Designing a minibinder against a HAD-superfamily hydrolase

The binder covers a largely hydrophobic surface of strands and flanking helices, with a few charged residues around it. This surface belongs to a HAD-superfamily hydrolase (subfamily IA, variant 3) from Glycocaulis alkaliphilus. No binder here has been made or tested; all structures and binding effects are predictions.

Target sequence: MSKRIARRCEAPEIALRELQDVVSTQQLITGAMSLSELYEDIRSKHGLNQDYDGFLSEWKKPYSELMPGIDGLIDTLSKCAKLVLLSNVDAYYWPTIEDRHPIISRFDHKVLSFDCGMAKPDPEIYAYTERVAGFLSADCLFLDDKMENIEAAEKRGWSGHCFTSVAAFMNASATP

Starting binder: MTREERRRRRRERLRRRIRELEEELEEDPDDEEAAFAAAVARRFLRLVLADGKDPPDVIIIAI

Predicted complex (target, then binder):
């Protein structure tokens, strides 16, 4: 998304860097900043040749491929345990994720950063997740693709496993 | 029911599910859906056992 938006600016490389910097501050995924505020900032500073509706449309376009096998993984795990979704995501992109992943309906609880105003690896989101889903720190397994999120969860007593793809999960160091 | 008993029952259910999928594969070895589900369940069981713990009550995952 950031590259597609930056291409519509007078100085695309500078606009891309600022977009990436703003995204990295977690203001959108915690709801501390609205997408219209980001739009006005980019438009005013970088001459974005696009109205807000066009900007929003570009923001909502999928920017990554679907993870192969994820629906089958979730379906199988849902039969073995309660599932909790814990995602860093903004309110504007979340509908795109929902549309691409019908299997999300199998989750018993959904903890979304934009909805609670907190994001991984903030210790408060892990405490919040325990309260919402009603479980003890020792009774869960956490799958996440970023070690910093895993490490923060482990400080709380969660068991974590770095999860970057279904293929990696299936092949990591285990023998049948 | 105690926490330990609940976790033990989850382990037993997981192993039973694996056996069921393996039996389906014996009858239809080309059942790709059953093969995938069995592989996931076996991997999950091994991950939990390698940590020296019973299967958890809750799995937390990002998409």
């Amino acid at each position: 998304m950031s590259k597609r938006i930056a291409r519509r600016c007078e100085a695309p490389e500078i606009a891309l860097r600022e977009l990436q910097d703003v995204v990295s501050t977690q203001q959108l995924i915690t709801g501390a900043m609205s997408l219209s505020e980001l739009y006005e900032d980019i438009r005013s500073k970088h001459g974005l040749n696009q109205d807000y509706d066009g900007f929003l449309s570009e923001w909502k376009k999928p920017y990554s491929e679907l993870m192969p096998g994820i629906d089958g993984l979730i379906d199988t795990l849902s039969k073995c345990a309660k599932l909790v979704l814990l995602s860093n995501v903004d309110a504007y992109y979340w509908p795109t994720i929902e549309d691409r992943h019908p299997i999300i309906s199998r989750f018993d609880h959904k903890v979304l950063s934009f909805d609670c105003g907190m994001a991984k690896p903030d210790p408060e989101i892990y405490a919040y997740t325990e309260r919402v889903a009603g479980f003890l720190s020792a009774d869960c397994l956490f799958l996440d693709d970023k070690m910093e999120n895993i490490e923060a969860a482990e400080k709380r007593g969660w068991s974590g496993h770095c999860f970057t793809s279904v293929a990696a999960f299936m092949n990591a160091s285990a023998t049948p | 029911m105690t926490r330990e008993e609940r976790r033990r029952r989850r382990r037993e259910r997981l192993r039973r599910r694996i056996r069921e999928l393996e039996e389906e594969l014996e009858e239809d070895p080309d059942d790709e859906e059953a093969a995938f589900a069995a592989a996931v369940a076996r991997r999950f069981l091994r991950l939990v056992l390698a940590d020296g713990k019973d299967p958890p009550d809750v799995i937390i995952i990002a998409i």

The 63-residue binder pairs its C-terminal strand with two target strands, lays its second helix against the target's helices, and reaches the periphery with its first helix. Below, residues numbered up to 63 are the binder's, and higher numbers are the target's. Each trial alters the baseline, the best design so far, and is judged against it.

1. In the second helix, F36 touches target G69, G72 and V166, while L47 touches H161. Good or bad for binding: F36→N with L47→F? Result: Neither, by prediction, so the baseline stays. N36 has no stable contact, whereas F47 reaches L141 and F169 as well as H161. A loss and a gain may cancel, but the pair cannot show this.

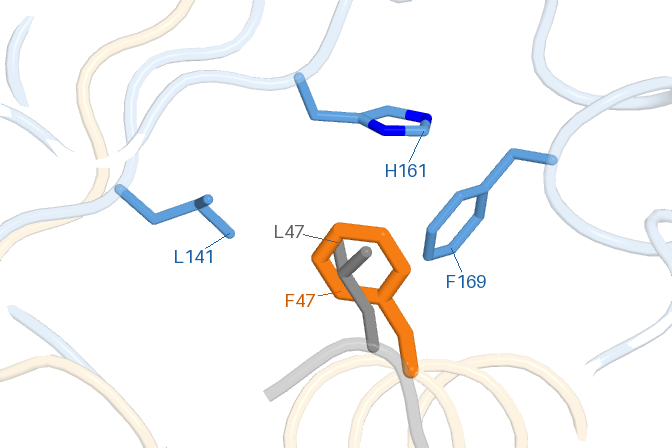
L47→F beside target L141, H161 and F169, with the old side chain gray, the new one orange and target residues blue. These views use one predicted model apiece and draw its polar contacts as dashes; a bond that most other predictions lack is treated as absent in the text.

2. A37, in the second helix, only grazes target T76. Does A37→E cost any binding? Result: No, predicted binding holds, though without a gain the change is dropped. E37 rests against T76 and forms a salt bridge with K79. Such bridges often barely repay the cost of stripping water from their charges, which may apply here.

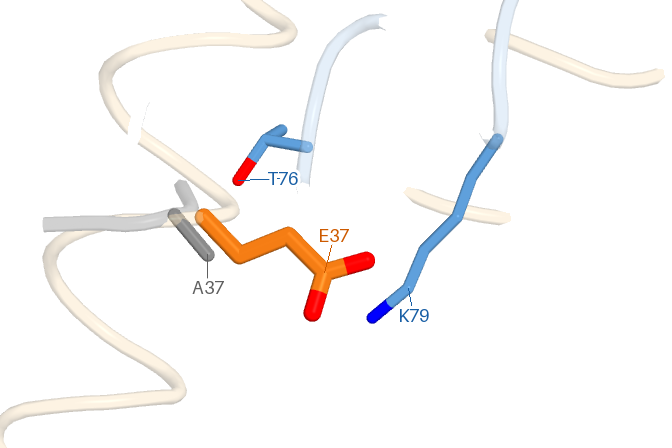
A37→E with target T76 and K79.

3. On the binder's strand, V58 touches target K82, V84 and F135, and I60 sits among V84, L86, F135, C140, F142 and W158. Do V58→T and I60→V do anything to binding? Result: Not really; the pair is computed to be neutral and is not kept. T58 loses V84, V60 retains the isoleucine's partners, and the backbone hydrogen bonds persist. The intact strand pairing may explain the tolerance.

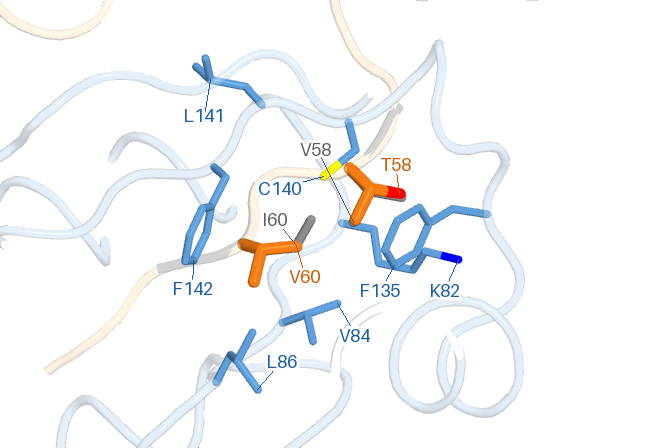
V58→T and I60→V among target K82, V84, L86, F135 and F142.

4. Binder L47 leans on target H161. What happens to binding with L47→I? Result: Predicted binding stays put, as does the baseline. I47 keeps H161 and adds F169, but this extra hydrophobic contact seems too modest to matter.

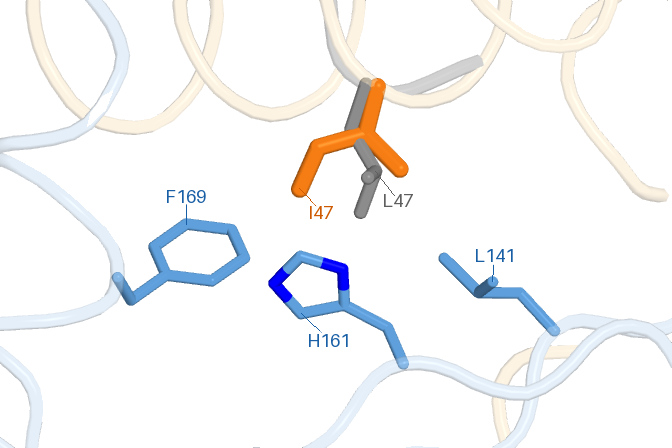
L47→I near target L141, H161 and F169.

5. In the second helix, A39 brushes target M170, while R43 lies against F169, M170 and A172 and hydrogen-bonds to the backbone of F169 and A172. Are A39→V and R43→Y good or bad for binding? Result: Neither in the model, and both are set aside. V39 meets M170 and S173. Y43 touches F169, A172 and S173 and trades the backbone bonds for one to H161, which binder L47 no longer touches. Gains and losses plausibly balance.

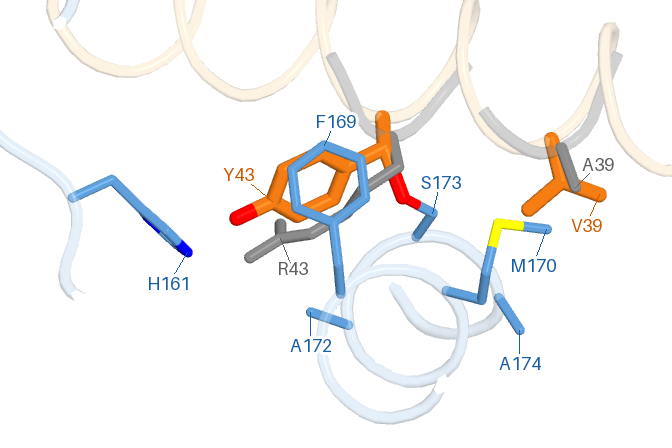
A39→V and R43→Y with target H161, F169, M170, A172 and S173.

6. V40, in the second helix, nestles against target L73, T76 and M170. Does V40→I cost anything? Result: No cost or gain is predicted, and the baseline stands. The added carbon reaches L77, suggesting that this patch has room for a larger hydrophobic residue but little need of one.

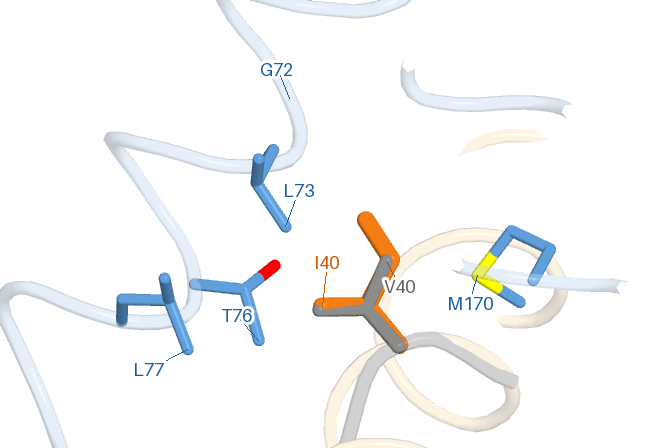
V40→I among target L73, T76, L77 and M170.

7. R6, in the first helix, makes only glancing contact with target D139. Does R6→K affect binding at all? Result: Not really; it is predicted to be neutral and is left out. K6 keeps the positive charge but has no lasting partner, so probably little is at stake here.

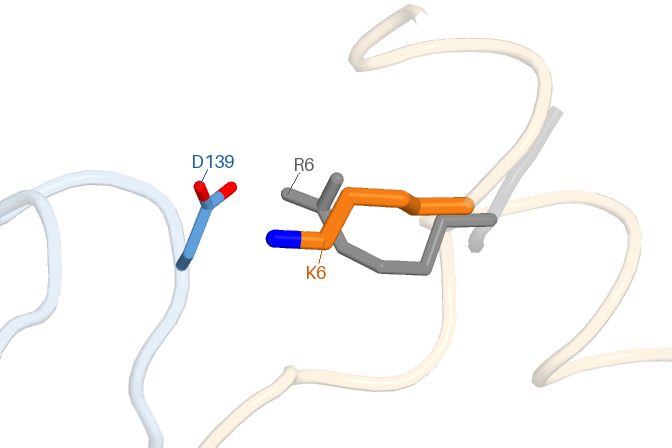
R6→K near target D139.

8. Strand residue I61 touches target F107 and L143 and pairs its backbone with V84 and L86. What happens to binding after I61→Y? Result: Modelled binding stays level, so isoleucine remains. Y61 preserves those interactions and also reaches I70, I74 and F163. The ring evidently fits, and the contacts do not explain why it brings no benefit.

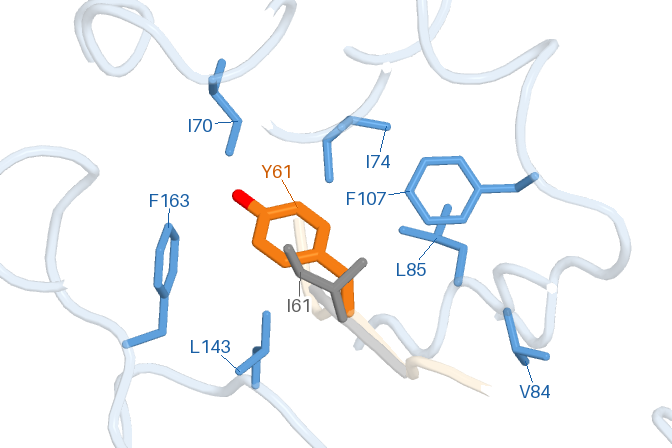
I61→Y among target I70, I74, F107, L143 and F163.

9. R3, in the first helix, forms a salt bridge with target D139, and V58 touches K82, V84 and F135. Good or bad: R3→L with V58→Y? Result: Neither, as computed, and the baseline is unchanged. L3 gives up the bridge. Y58 exchanges V84 for C140 and hydrogen-bonds to the backbone of A133. The effects may offset each other, or both may be small.

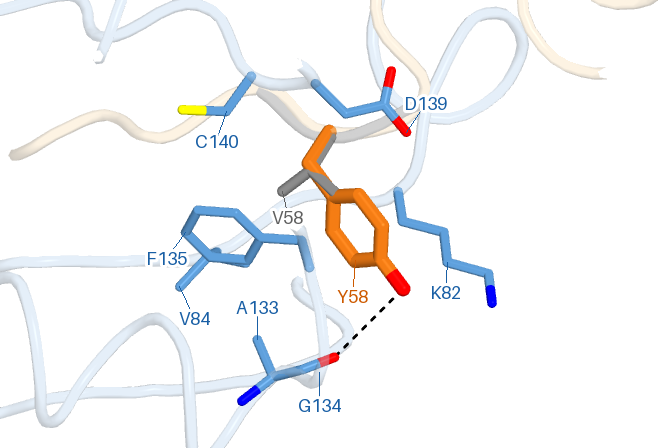
V58→Y with target K82, V84, A133, F135 and C140.

10. Binder R3 still pairs with target D139. Does reversing its charge, R3→E, cost binding? Result: No, predicted binding holds, and the baseline keeps arginine. E3 puts a negative charge near D139 with no evident penalty. Together with trial 9, this suggests that the bridge contributes little.

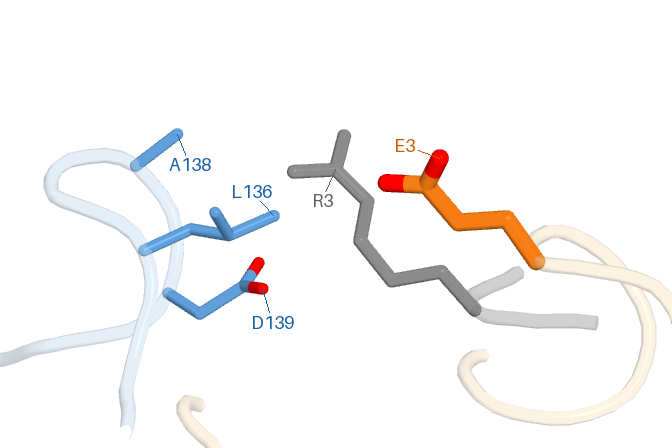
R3→E near target L136, A138 and D139.

11. R17, in the first helix, sits close to target K79, another positive residue. Does R17→F do anything to binding? Result: Yes, it greatly strengthens predicted binding and enters the baseline. F17 lies against T76, K79 and C80, while binder V40 gains L77 and F44 gains C80. The likely reason is twofold: charge repulsion disappears, and the ring covers nonpolar surface on the target helix, perhaps including the lysine's hydrocarbon stem.

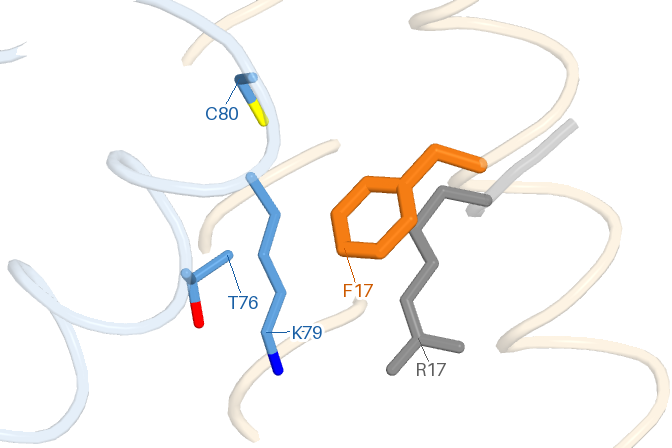
R17→F with target T76, K79 and C80.

12. Binder F36 now rests on target G72 and V166. What happens to binding with F36→V? Result: Predicted binding decreases, so phenylalanine stays. V36 makes no stable contact, probably because it is too short to reach the surface left open by the target's glycine. Asparagine also loses contact in trial 1, where the accompanying change or the different baseline may mask a cost.

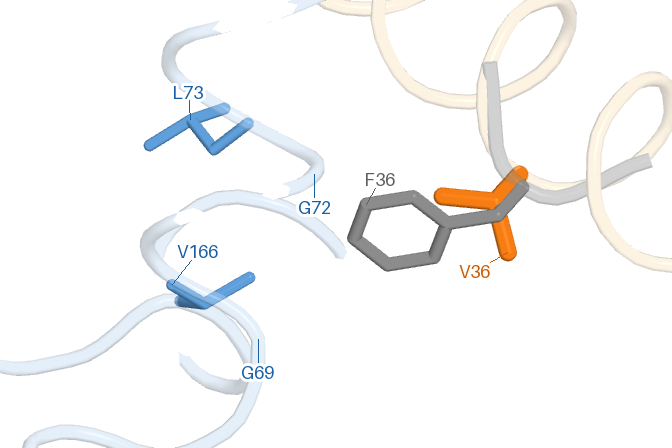
F36→V near target G69, G72, L73 and V166.

13. In the second helix, V40 touches target L73, T76, L77 and M170, while R46 has no consistent partner. Are V40→T and R46→E good or bad for binding? Result: Bad, by prediction, and both are discarded. T40 keeps the same neighbours, and E46 remains unengaged. Placing a hydroxyl in a mostly hydrophobic patch is a plausible cost, but the charge reversal cannot be ruled out.

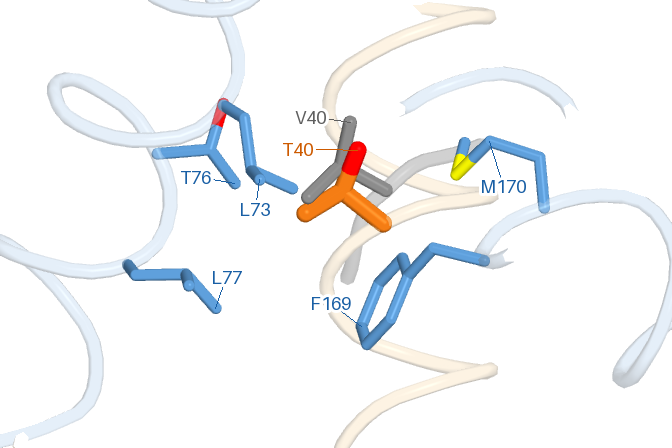
V40→T among target L73, T76, L77 and M170.

14. Strand residue V58 still touches target K82, V84 and F135. Does V58→T alone cost any binding? Result: No, it gains predicted binding and joins the baseline. T58 has the same partners and the same backbone bonds to D139 and L141, so contacts do not explain the gain. The neutral outcome of trial 3 involves both I60→V and an earlier baseline, either of which could account for the difference.

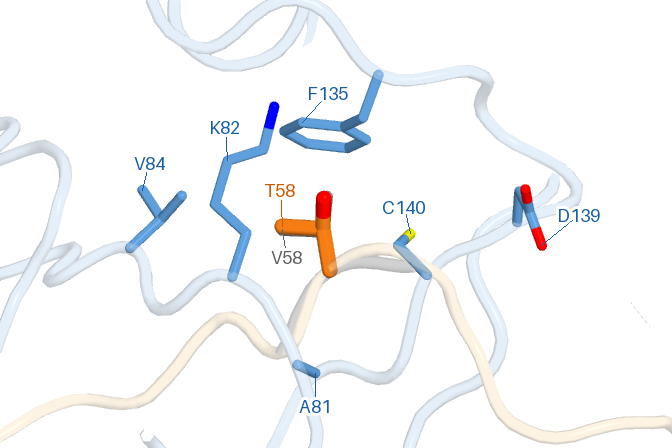
V58→T with target K82, V84, F135 and D139.

15. Binder R43 lies along target F169 and M170 and hydrogen-bonds to the backbone of A172. Does R43→Y alone affect binding? Result: Yes, it weakens predicted binding severely and is rejected. Y43 touches F169 and S173 but loses M170 and the hydrogen bond. A rigid, bulky ring may sit poorly here. In trial 5, with V39 and an earlier baseline, it finds a bond to H161, which may help explain its tolerance there.

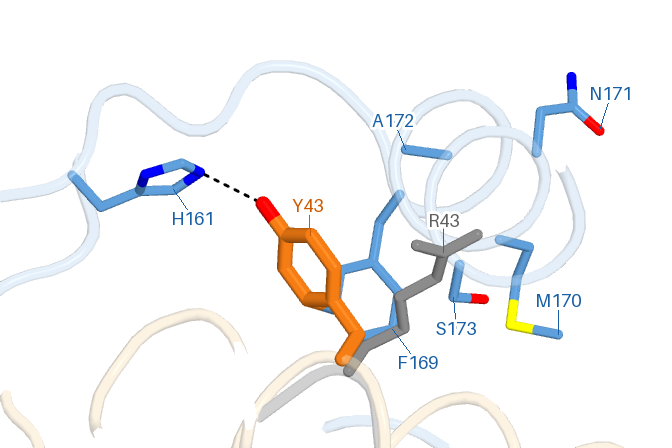
R43→Y near target H161, F169, M170, A172 and S173.

16. Binder R43 thus retains its hold on target F169, M170 and A172. What happens to binding with R43→G? Result: Predicted binding increases, and glycine is carried forward. G43 hardly reaches F169, but binder F36 and A39 gain M170 and F44 gains F169, although I61 loses F163. Removing the side chain may let the helix settle closer. If so, tyrosine's trouble lies more in its bulk than in the lost hydrogen bond.

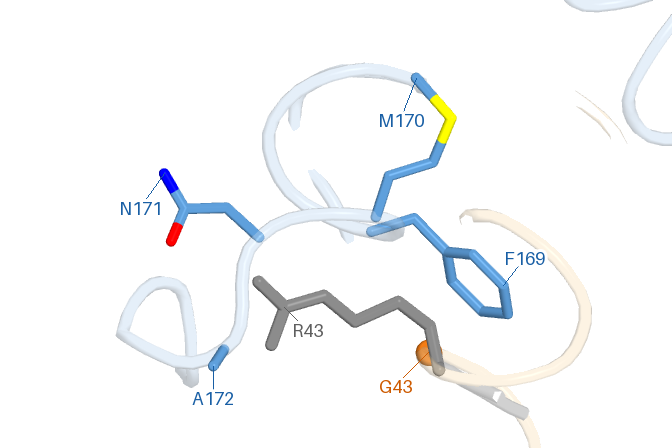
R43→G beside target F169, M170, N171 and A172.

17. Binder L47 now touches target L141 and H161. D57, in the loop before the strand, makes backbone bonds with K82 and D139 and presses against the like-charged D139. Good or bad: L47→V with D57→E? Result: Good for computed binding, so both enter the baseline. V47 adds F169. E57 stays near D139 but no longer presses on it, and loses their backbone-to-backbone bond, while binder P56 gains contact with D139. Better hydrophobic fit or eased crowding of charges could be responsible; neither change is isolated.

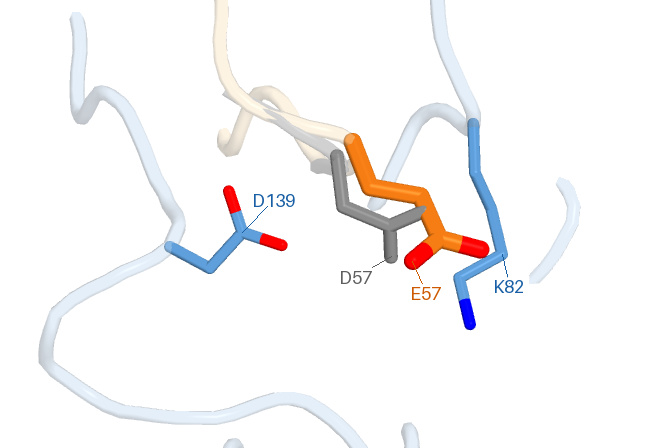
D57→E with target K82 and D139.

18. In the second helix, F44 sits among target L77, C80, L141 and F169, and D51 hydrogen-bonds to S159. Do F44→Y and D51→T cost any binding? Result: No, predicted binding improves, and both are kept. Y44 holds the same partners, while T51 only skims L141 and S159. Binder K53 also loses its bond to S159, and L14 its contact with C80. These contacts do not account for the gain, and neither change can be credited alone.

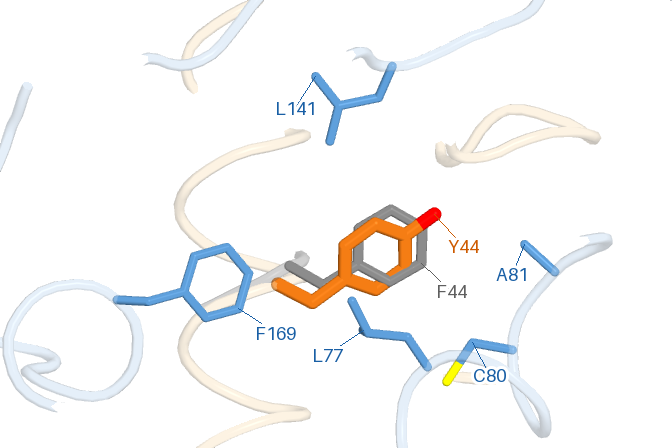
F44→Y among target L77, C80, L141 and F169.

The best design overall is that of trial 18, carrying R17→F, R43→G, F44→Y, L47→V, D51→T, D57→E and V58→T. It is predicted to bind far better than the starting binder, and its interface is modelled with confidence.

Final binder: MTREERRRRRRERLRRFIRELEEELEEDPDDEEAAFAAAVARGYLRVVLATGKDPPETIIIAI

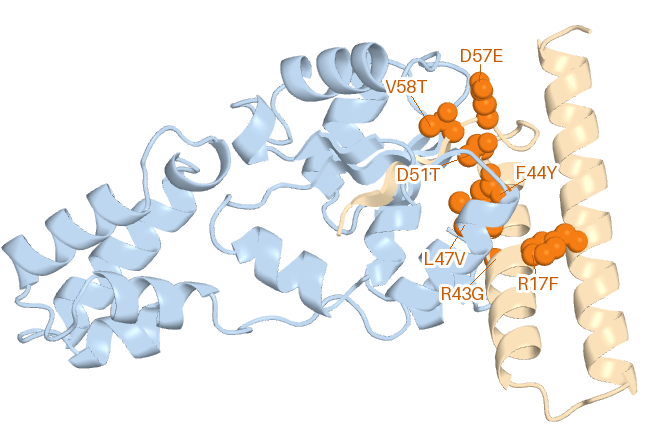
The final complex, with the target pale blue, the binder pale orange and side chains that differ from the start as orange spheres.

For this target, the predictions favor a binder strand whose backbone pairs with target K82, V84 and L86 on one side and L141 and L143 on the other. Hydrophobic side chains at binder positions 59, 60, 61 and 63 supply its packing, and threonine is favored at 58 alongside I60.

On the helices, the clearest preference is for phenylalanine over arginine at 17, beside target K79. The predictions also favor a ring with enough reach at 36, valine or isoleucine at 40, and glycine at 43, with an aromatic residue at 44 spanning target L77, C80, L141 and F169. V47 with E57, and Y44 with T51, are supported only as pairs.

The changes to avoid are shortening 36, placing tyrosine alone at 43, and combining T40 with E46. Peripheral salt bridges and extra contacts do not by themselves promise stronger predicted binding; close nonpolar fit against the target's helices appears to matter more.